# Side-chain swaps in an antibody Fv against a 4Fe-4S ferredoxin domain protein

The binder, an antibody Fv, covered a surface of short helices and loops on a 4Fe-4S ferredoxin iron-sulfur binding domain protein. Acidic and basic side chains lay there among small nonpolar patches and exposed backbone. All structures and outcomes described here were computed predictions, and none was tested experimentally.

Target sequence: MPKVLRADNMNKCLGCFTCMLTCAAVNHNNHNLAKSSIKVKTRGGLQSKFAATICVACKEPACAEACPTNALVKRPGGGVKLIEEKCIACEKCVSACIVGSIHMDYDRKIPIVCKHCGACVRMCPHNCLSMEEVSEQDDR

Starting Fv: VH: EVQLVESGGGLVQPGGSLRLSCAASGFTFSDYHMNWVRQAPGKGLEWVSWISYSGAVIYYADSVKGRFTISRDNAKNSLSLQMNSLRDEDTAVYYCARNTEKEHYDGMAVWGQGTTVTVSS VL: DIQMTQSPSSVSASVGDRVTITCRASQGNEGLLAWYQQKPGKAPKFLIYAASNLQSGVPSRFSGSGSGTDFTLTISSLQPEDFATYYCLQSGRDSWTFGGGTKVEIK

Predicted structure:
Amino acid sequence: MPKVLRADNMNKCLGCFTCMLTCAAVNHNNHNLAKSSIKVKTRGGLQSKFAATICVACKEPACAEACPTNALVKRPGGGVKLIEEKCIACEKCVSACIVGSIHMDYDRKIPIVCKHCGACVRMCPHNCLSMEEVSEQDDR
Amino acid sequence: EVQLVESGGGLVQPGGSLRLSCAASGFTFSDYHMNWVRQAPGKGLEWVSWISYSGAVIYYADSVKGRFTISRDNAKNSLSLQMNSLRDEDTAVYYCARNTEKEHYDGMAVWGQGTTVTVSS
Amino acid sequence: DIQMTQSPSSVSASVGDRVTITCRASQGNEGLLAWYQQKPGKAPKFLIYAASNLQSGVPSRFSGSGSGTDFTLTISSLQPEDFATYYCLQSGRDSWTFGGGTKVEIK
């Protein structure tokens, strides 16, 4: 019963950035917002508040397909898992991501890839984010 | 035996169009990423385009973006390059090239013999 | 995009000579640096991947080295069949860039 992150209620976001701080701390042992898998930014225009860029858990992930060393492998229910020891820091996954959700950790020379752990959902005080339950067989 | 055979080259006017094909045999085509690489007369090699094994990921050199379209048909073991709005500087021998297996890093291990495109008034 | 500077553009050498060819990339990654050999009228032949690994069937007199932005192809004892043009290739995030080539000619 894998779960995937959704950002369906970003109209409720007030820009506290707790989701990014939590993601960086829990998953990357870091307080730097640049280490967060979720990116929250202001939209363009006067009517916009905030938008989230997240991994959308592709069933056929382009980032894994572009990886020359198979360091990114499909996870059950969509998206990818990083095998760090295979990564050669080529950044092809950054360019291949259809939503632009992957960024490099330049200190560790690996991509920052969402694990769909849900920590950002639990810590958001405005319920902007959710975890959706998906079938492992949906990757067929 | 592993083979790549290009076809479709010829003489064309500036602003014209041409479609190159590459027929693959001797390996499971759908397992491999593919490239087009060109070489102008007396010049060095220039990478043109790359397409992933399923066709889901495509890259182009800046010099050809918006004018060239790479595609593949895995059922027919063929790679194609549609070239539109051709210019004099597109004159070259065009090679079809297969990447190595995924776990052997990025490299072009198998090459065709090339097909010549001439863009001239 | 990545800029590649390959030098020298040509070298005249005799059989048995040690030949060194260099490439400098504006953004380098040794895991994505390859070397190719091309003889006139022929398609390129893949020699070295990941800066230093010989492709199957490539003679041991060829070696590659380097890291970061500076890379070297060495032919330890030049043979008659090694007179050709050599190219480095650096793979980038969404592009591939060849060096300008080095023609190895008989002295």

Residues were numbered sequentially along each chain, not by an antibody scheme. At the start, heavy CDR-H2 surrounded target E65, CDR-H3 reached target T69 and N70, and the light chain covered much of the stretch from target I88 to S95. Each variant was made from the best design so far, called the working design, and compared with it.

Variant 1. Following heavy N99D + T100P, predicted affinity for the target increased. Neither CDR-H3 position made lasting contact with the target before or after. Heavy Y59 moved its hydrogen bond from the backbone of target K92 to that of A96, and light R93 lost its hydrogen bond to target Y106. These shifts did not explain the gain, which may have come from a change in loop shape or stiffness. Both swaps were kept.

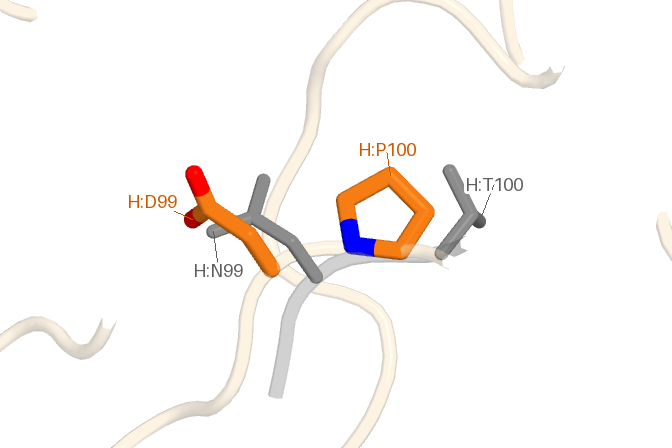
Heavy N99D + T100P, with old side chains gray and new ones orange; target residues, blue in close-ups, were too distant to draw. Each close-up shows one of several predicted models, with close polar atoms joined by dashes; some don't hold up in repeat predictions, and the text doesn't count them.

Variant 2. As for light G31L + R93N, the binder ended up binding far worse in prediction and could not be placed reliably on the target. Light G31 had only grazed target I88, whereas light R93 had formed a salt bridge with target E91 and lain against V94 and S95. A short, neutral asparagine probably could not replace the arginine, although the leucine may also have contributed. Neither swap was kept.

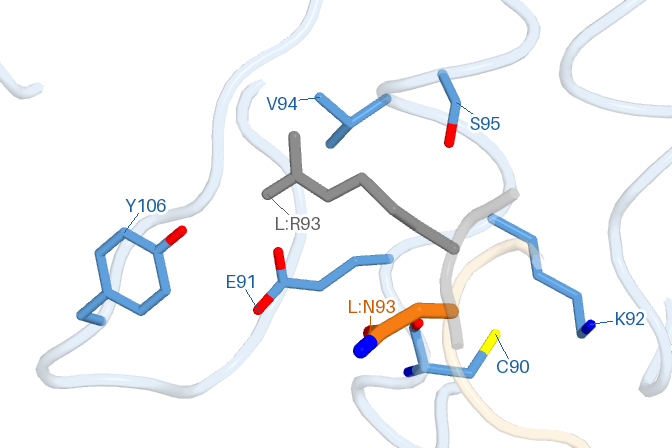
Light R93N, shown with target E91, V94, S95 and Y106.

Variant 3. The computed effect of light G31Y + W96E on binding was favorable. Light Y31 rested against target I88, giving that nonpolar side chain a ring to lie on where glycine had offered little. Light E96, like the tryptophan before it, only brushed target K92, though its negative charge may have suited the lysine. Neither swap could be credited alone, and both entered the working design.

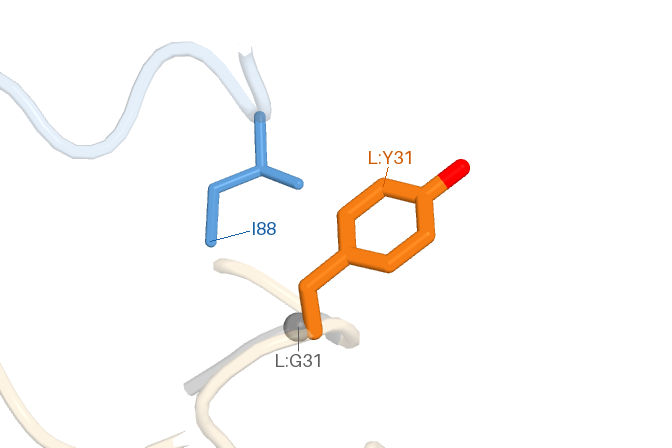
Light G31Y beside target I88.

Variant 4. Carrying heavy Y53F + light L32Y, the binder was predicted to attach much less firmly. Heavy Y53 had lain against target E65, and light L32 against target I88 and C90, but the variant had no dependable binding orientation. The heavy swap removed only a hydroxyl, so crowding by the larger light Y32 seemed the likelier cause. The pair was discarded.

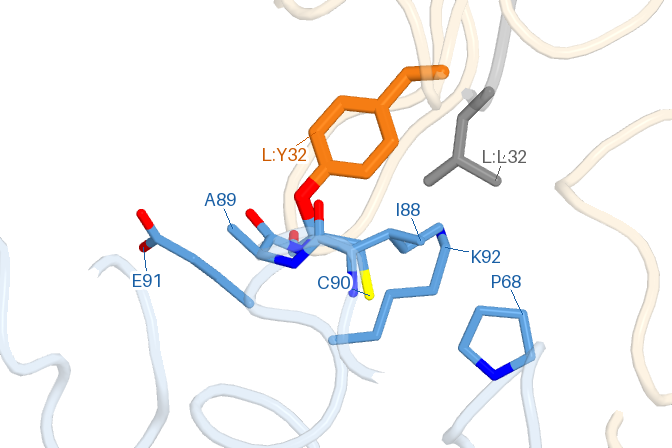
Light L32Y, shown with target P68 and I88 through K92.

Variant 5. With light E96R, modelled binding came out far weaker than for the working design, and no trustworthy complex emerged. The glutamate had made only marginal contact with target K92. Arginine put a long, positively charged side chain near that lysine and may have repelled it from its light-chain hydrogen-bond partners. Light E96 stayed.

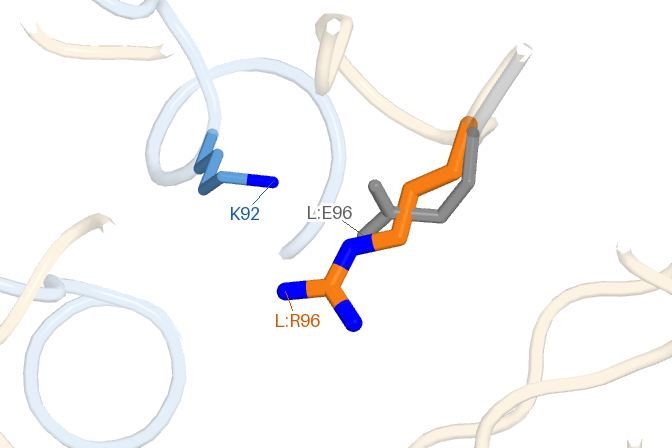
Light E96R near target K92, with the variant laid onto the earlier design's pose.

Variant 6. The heavy G107K variant's predicted engagement with the target intensified. The glycine had made no stable contact, and the new lysine sat near target K92, a pairing of like charges that did not explain the gain. Elsewhere, heavy K102 gained hydrogen bonds to the backbone of target A64 and C67, and heavy Y59 to that of target S95, while heavy Y105 left target I88. The benefit may therefore have come indirectly, through a repositioned CDR-H3. The swap was kept.

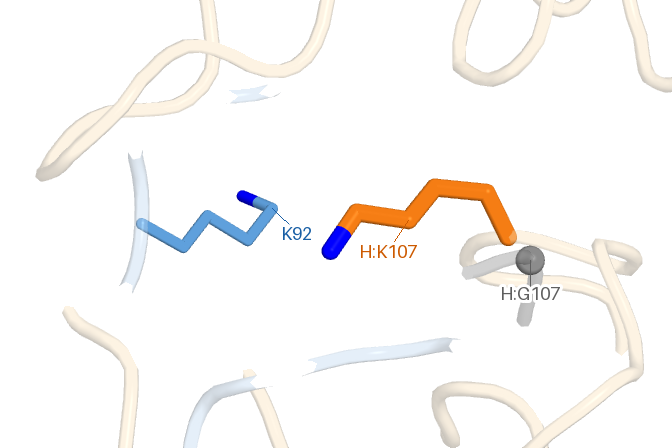
Heavy G107K and target K92.

Variant 7. Following light D94H, predicted affinity decreased. The aspartate had fitted against target S95, which the histidine scarcely reached, and heavy K102 lost contact with target P68. The compact acidic side chain apparently suited this site better than a ring, and light D94 was retained.

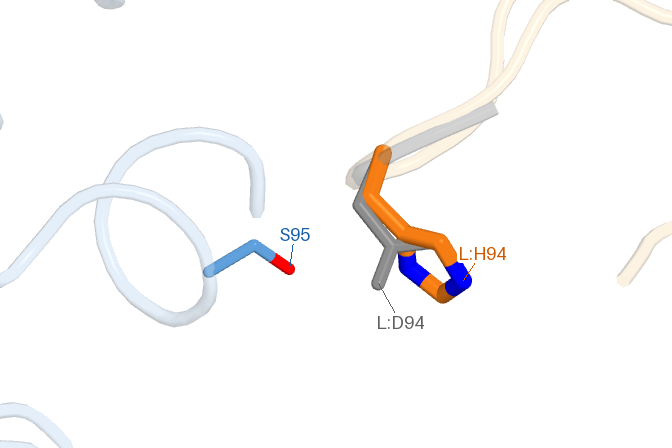
Light D94H beside target S95.

Variant 8. As for heavy S54K + E103H, the modelled binder ended up binding worse. Heavy K54 gained a salt bridge with target E60 but gave up the serine's side-chain hydrogen bond to target E65. Heavy E103 had formed a salt bridge with target K86, hydrogen-bonded to target N70 and the P68 backbone, and touched T69; the histidine merely rested on N70. Heavy K102 also lost its hold on target A64, C67 and P68. These losses probably outweighed the additions, which included a bond from the heavy A56 backbone to target E65. Both swaps were dropped.

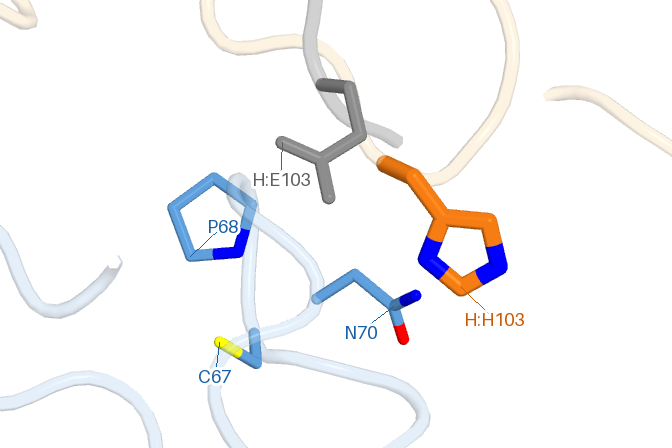
Heavy E103H with target C67, P68 and N70, the old binder laid onto the new pose.

Variant 9. The predicted effect of heavy Y105P + light Y31F was strongly unfavorable. Both positions kept their partners, target T69 and I88 respectively, but heavy E103 lost its contact with target T69 and its salt bridge with K86. Proline restricts the backbone and may have distorted CDR-H3, although a role for the missing light Y31 hydroxyl could not be excluded. The working design was unchanged.

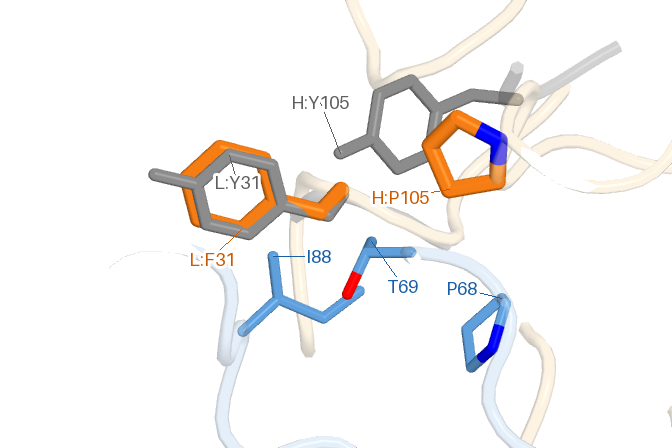
Heavy Y105P + light Y31F, shown with target P68, T69 and I88.

Variant 10. Carrying heavy Y105S, the binder was expected to attach less firmly. Serine did not maintain the tyrosine's contact with target T69, and heavy K102 again let go of target A64, C67 and P68, although light L32 gained contact with target C90. The aromatic ring probably both covered the target loop and supported the rest of CDR-H3. The tyrosine stayed.

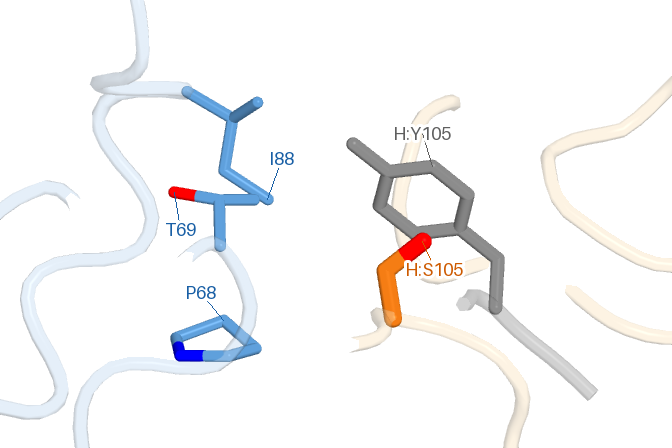
Heavy Y105S near target P68, T69 and I88.

Variant 11. With light S91Y + R93L, computed binding came out far weaker, and the binder's placement became uncertain. Light S91 had hydrogen-bonded to target K92, where a tyrosine may have been too large. Leucine could supply neither the salt bridge from light R93 to target E91 nor its hydrogen bond to target Y106, which the working design had regained. Neither swap was kept.

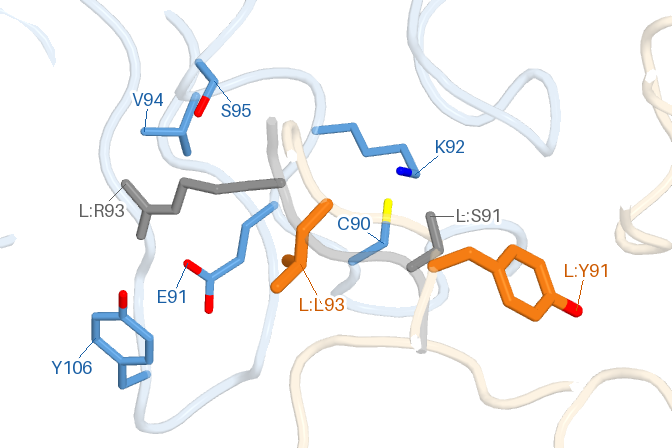
Light S91Y + R93L with target E91, K92, V94, S95 and Y106, the variant laid onto the earlier design's pose.

Variant 12. The heavy S54Y + light R93Y variant's predicted engagement faded sharply, leaving no reliable arrangement to inspect. Bulky rings replaced both the small serine bonded to target E65 and the arginine paired with target E91. Disruption at either glutamate could have accounted for the result, and the variant was set aside.

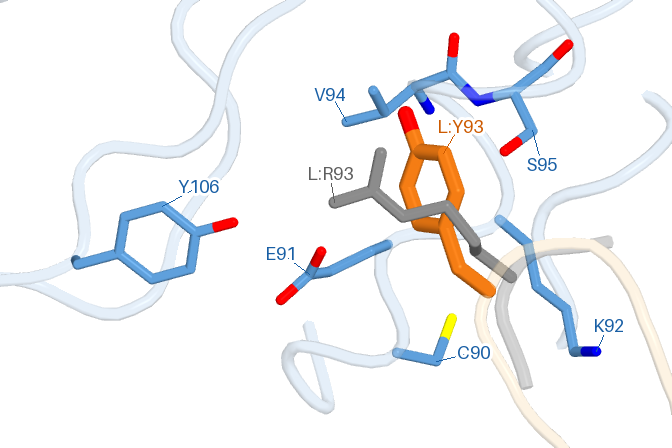
Light R93Y with target E91, V94, S95 and Y106, the variant laid onto the earlier design's pose.

Variant 13. Following heavy K102M + light R93H, predicted affinity decreased. Methionine lay along target C67, P68 and N70 but, lacking an amino group, lost the lysine's hydrogen bonds to the backbone of target A64, E65 and C67. Light H93 touched target E91 and hydrogen-bonded to S95, without the salt bridge or the link to Y106. Contact alone apparently did not replace the charged groups, and both swaps were dropped.

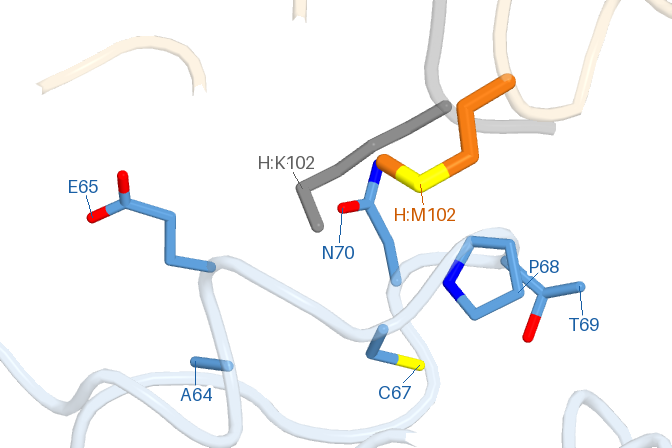
Heavy K102M, shown with target A64, E65, C67, P68 and N70.

Variant 14. As for heavy D99N + light E96S, the binder ended up with worse predicted binding. The restored heavy N99 made no lasting target contact, and light S96 lost the glutamate's faint contact with target K92. Heavy Y59 shifted from the backbone of target S95 and A96 to that of K92, and heavy K102 lost its bond to target A64, while new contacts formed at target A66 and P68. Either acidic residue may have helped offset the positive charges of target K92 and heavy K107. Both acids were retained.

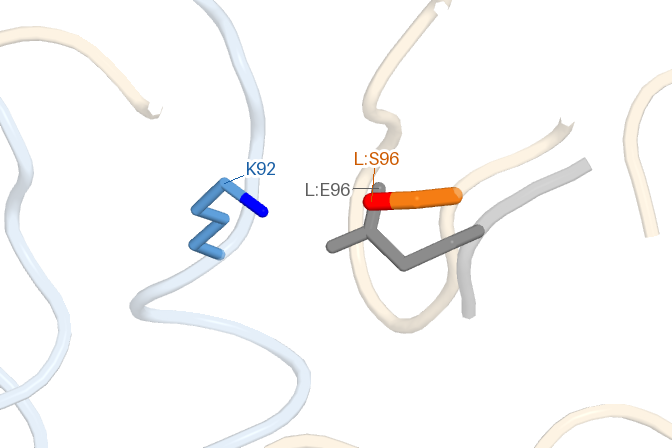
Light E96S near target K92.

Variant 15. The computed effect of heavy V57I + light S91Y was strongly unfavorable, with no well-defined complex. Heavy V57 had fitted against target A62 and A96, and light S91 had bonded to target K92. Both swaps added bulk. The similar result of variant 11 cast suspicion on light S91Y, but it was never tried alone. Neither swap was kept.

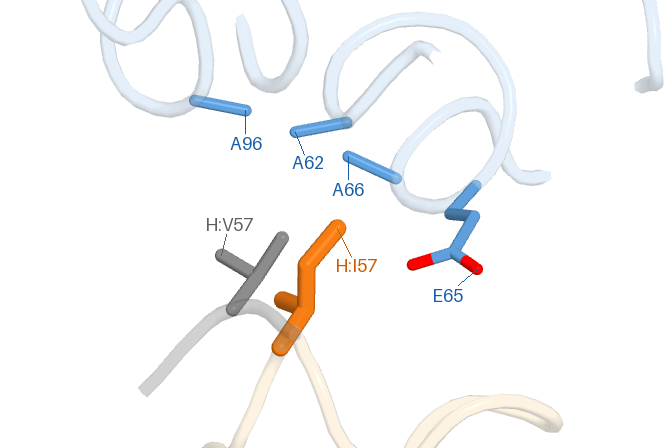
Heavy V57I among target A62, E65, A66 and A96.

The best design overall was variant 6, which carried heavy N99D + T100P + G107K and light G31Y + W96E. It was predicted to bind far better than the starting Fv, with a confidently modelled interface.

Final Fv: VH: EVQLVESGGGLVQPGGSLRLSCAASGFTFSDYHMNWVRQAPGKGLEWVSWISYSGAVIYYADSVKGRFTISRDNAKNSLSLQMNSLRDEDTAVYYCARDPEKEHYDKMAVWGQGTTVTVSS VL: DIQMTQSPSSVSASVGDRVTITCRASQGNEYLLAWYQQKPGKAPKFLIYAASNLQSGVPSRFSGSGSGTDFTLTISSLQPEDFATYYCLQSGRDSETFGGGTKVEIK

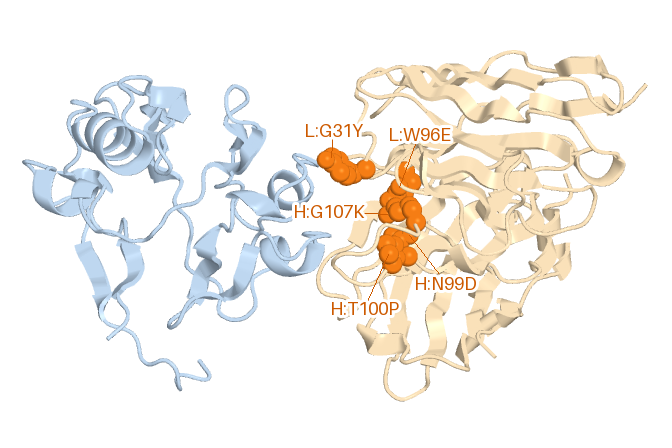
The whole final complex, with the target pale blue, the binder pale orange and side chains that differ from the start as orange spheres.

On the heavy chain, the predictions favored small hydroxyl side chains at S52 and S54 for target E65, and hydrogen-bond donors at Y59 and K102 for exposed target backbone. They also favored an acid at heavy E103 for target N70 and K86, and an aromatic ring at heavy Y105 over target T69. Heavy D99, P100 and K107 belonged to the preferred loop, perhaps by shaping it.

On the light chain, the predictions favored nonpolar surface at Y31 and L32 against target I88, a small polar S91 for target K92, arginine at position 93 for target E91, and acids at positions 94 and 96. Single swaps argued against light R96, light H94 and heavy S105. Paired swaps suggested, less directly, avoiding bulk at light positions 32 and 91, proline at heavy position 105, and loss of charge at heavy K102, heavy E103 or light R93.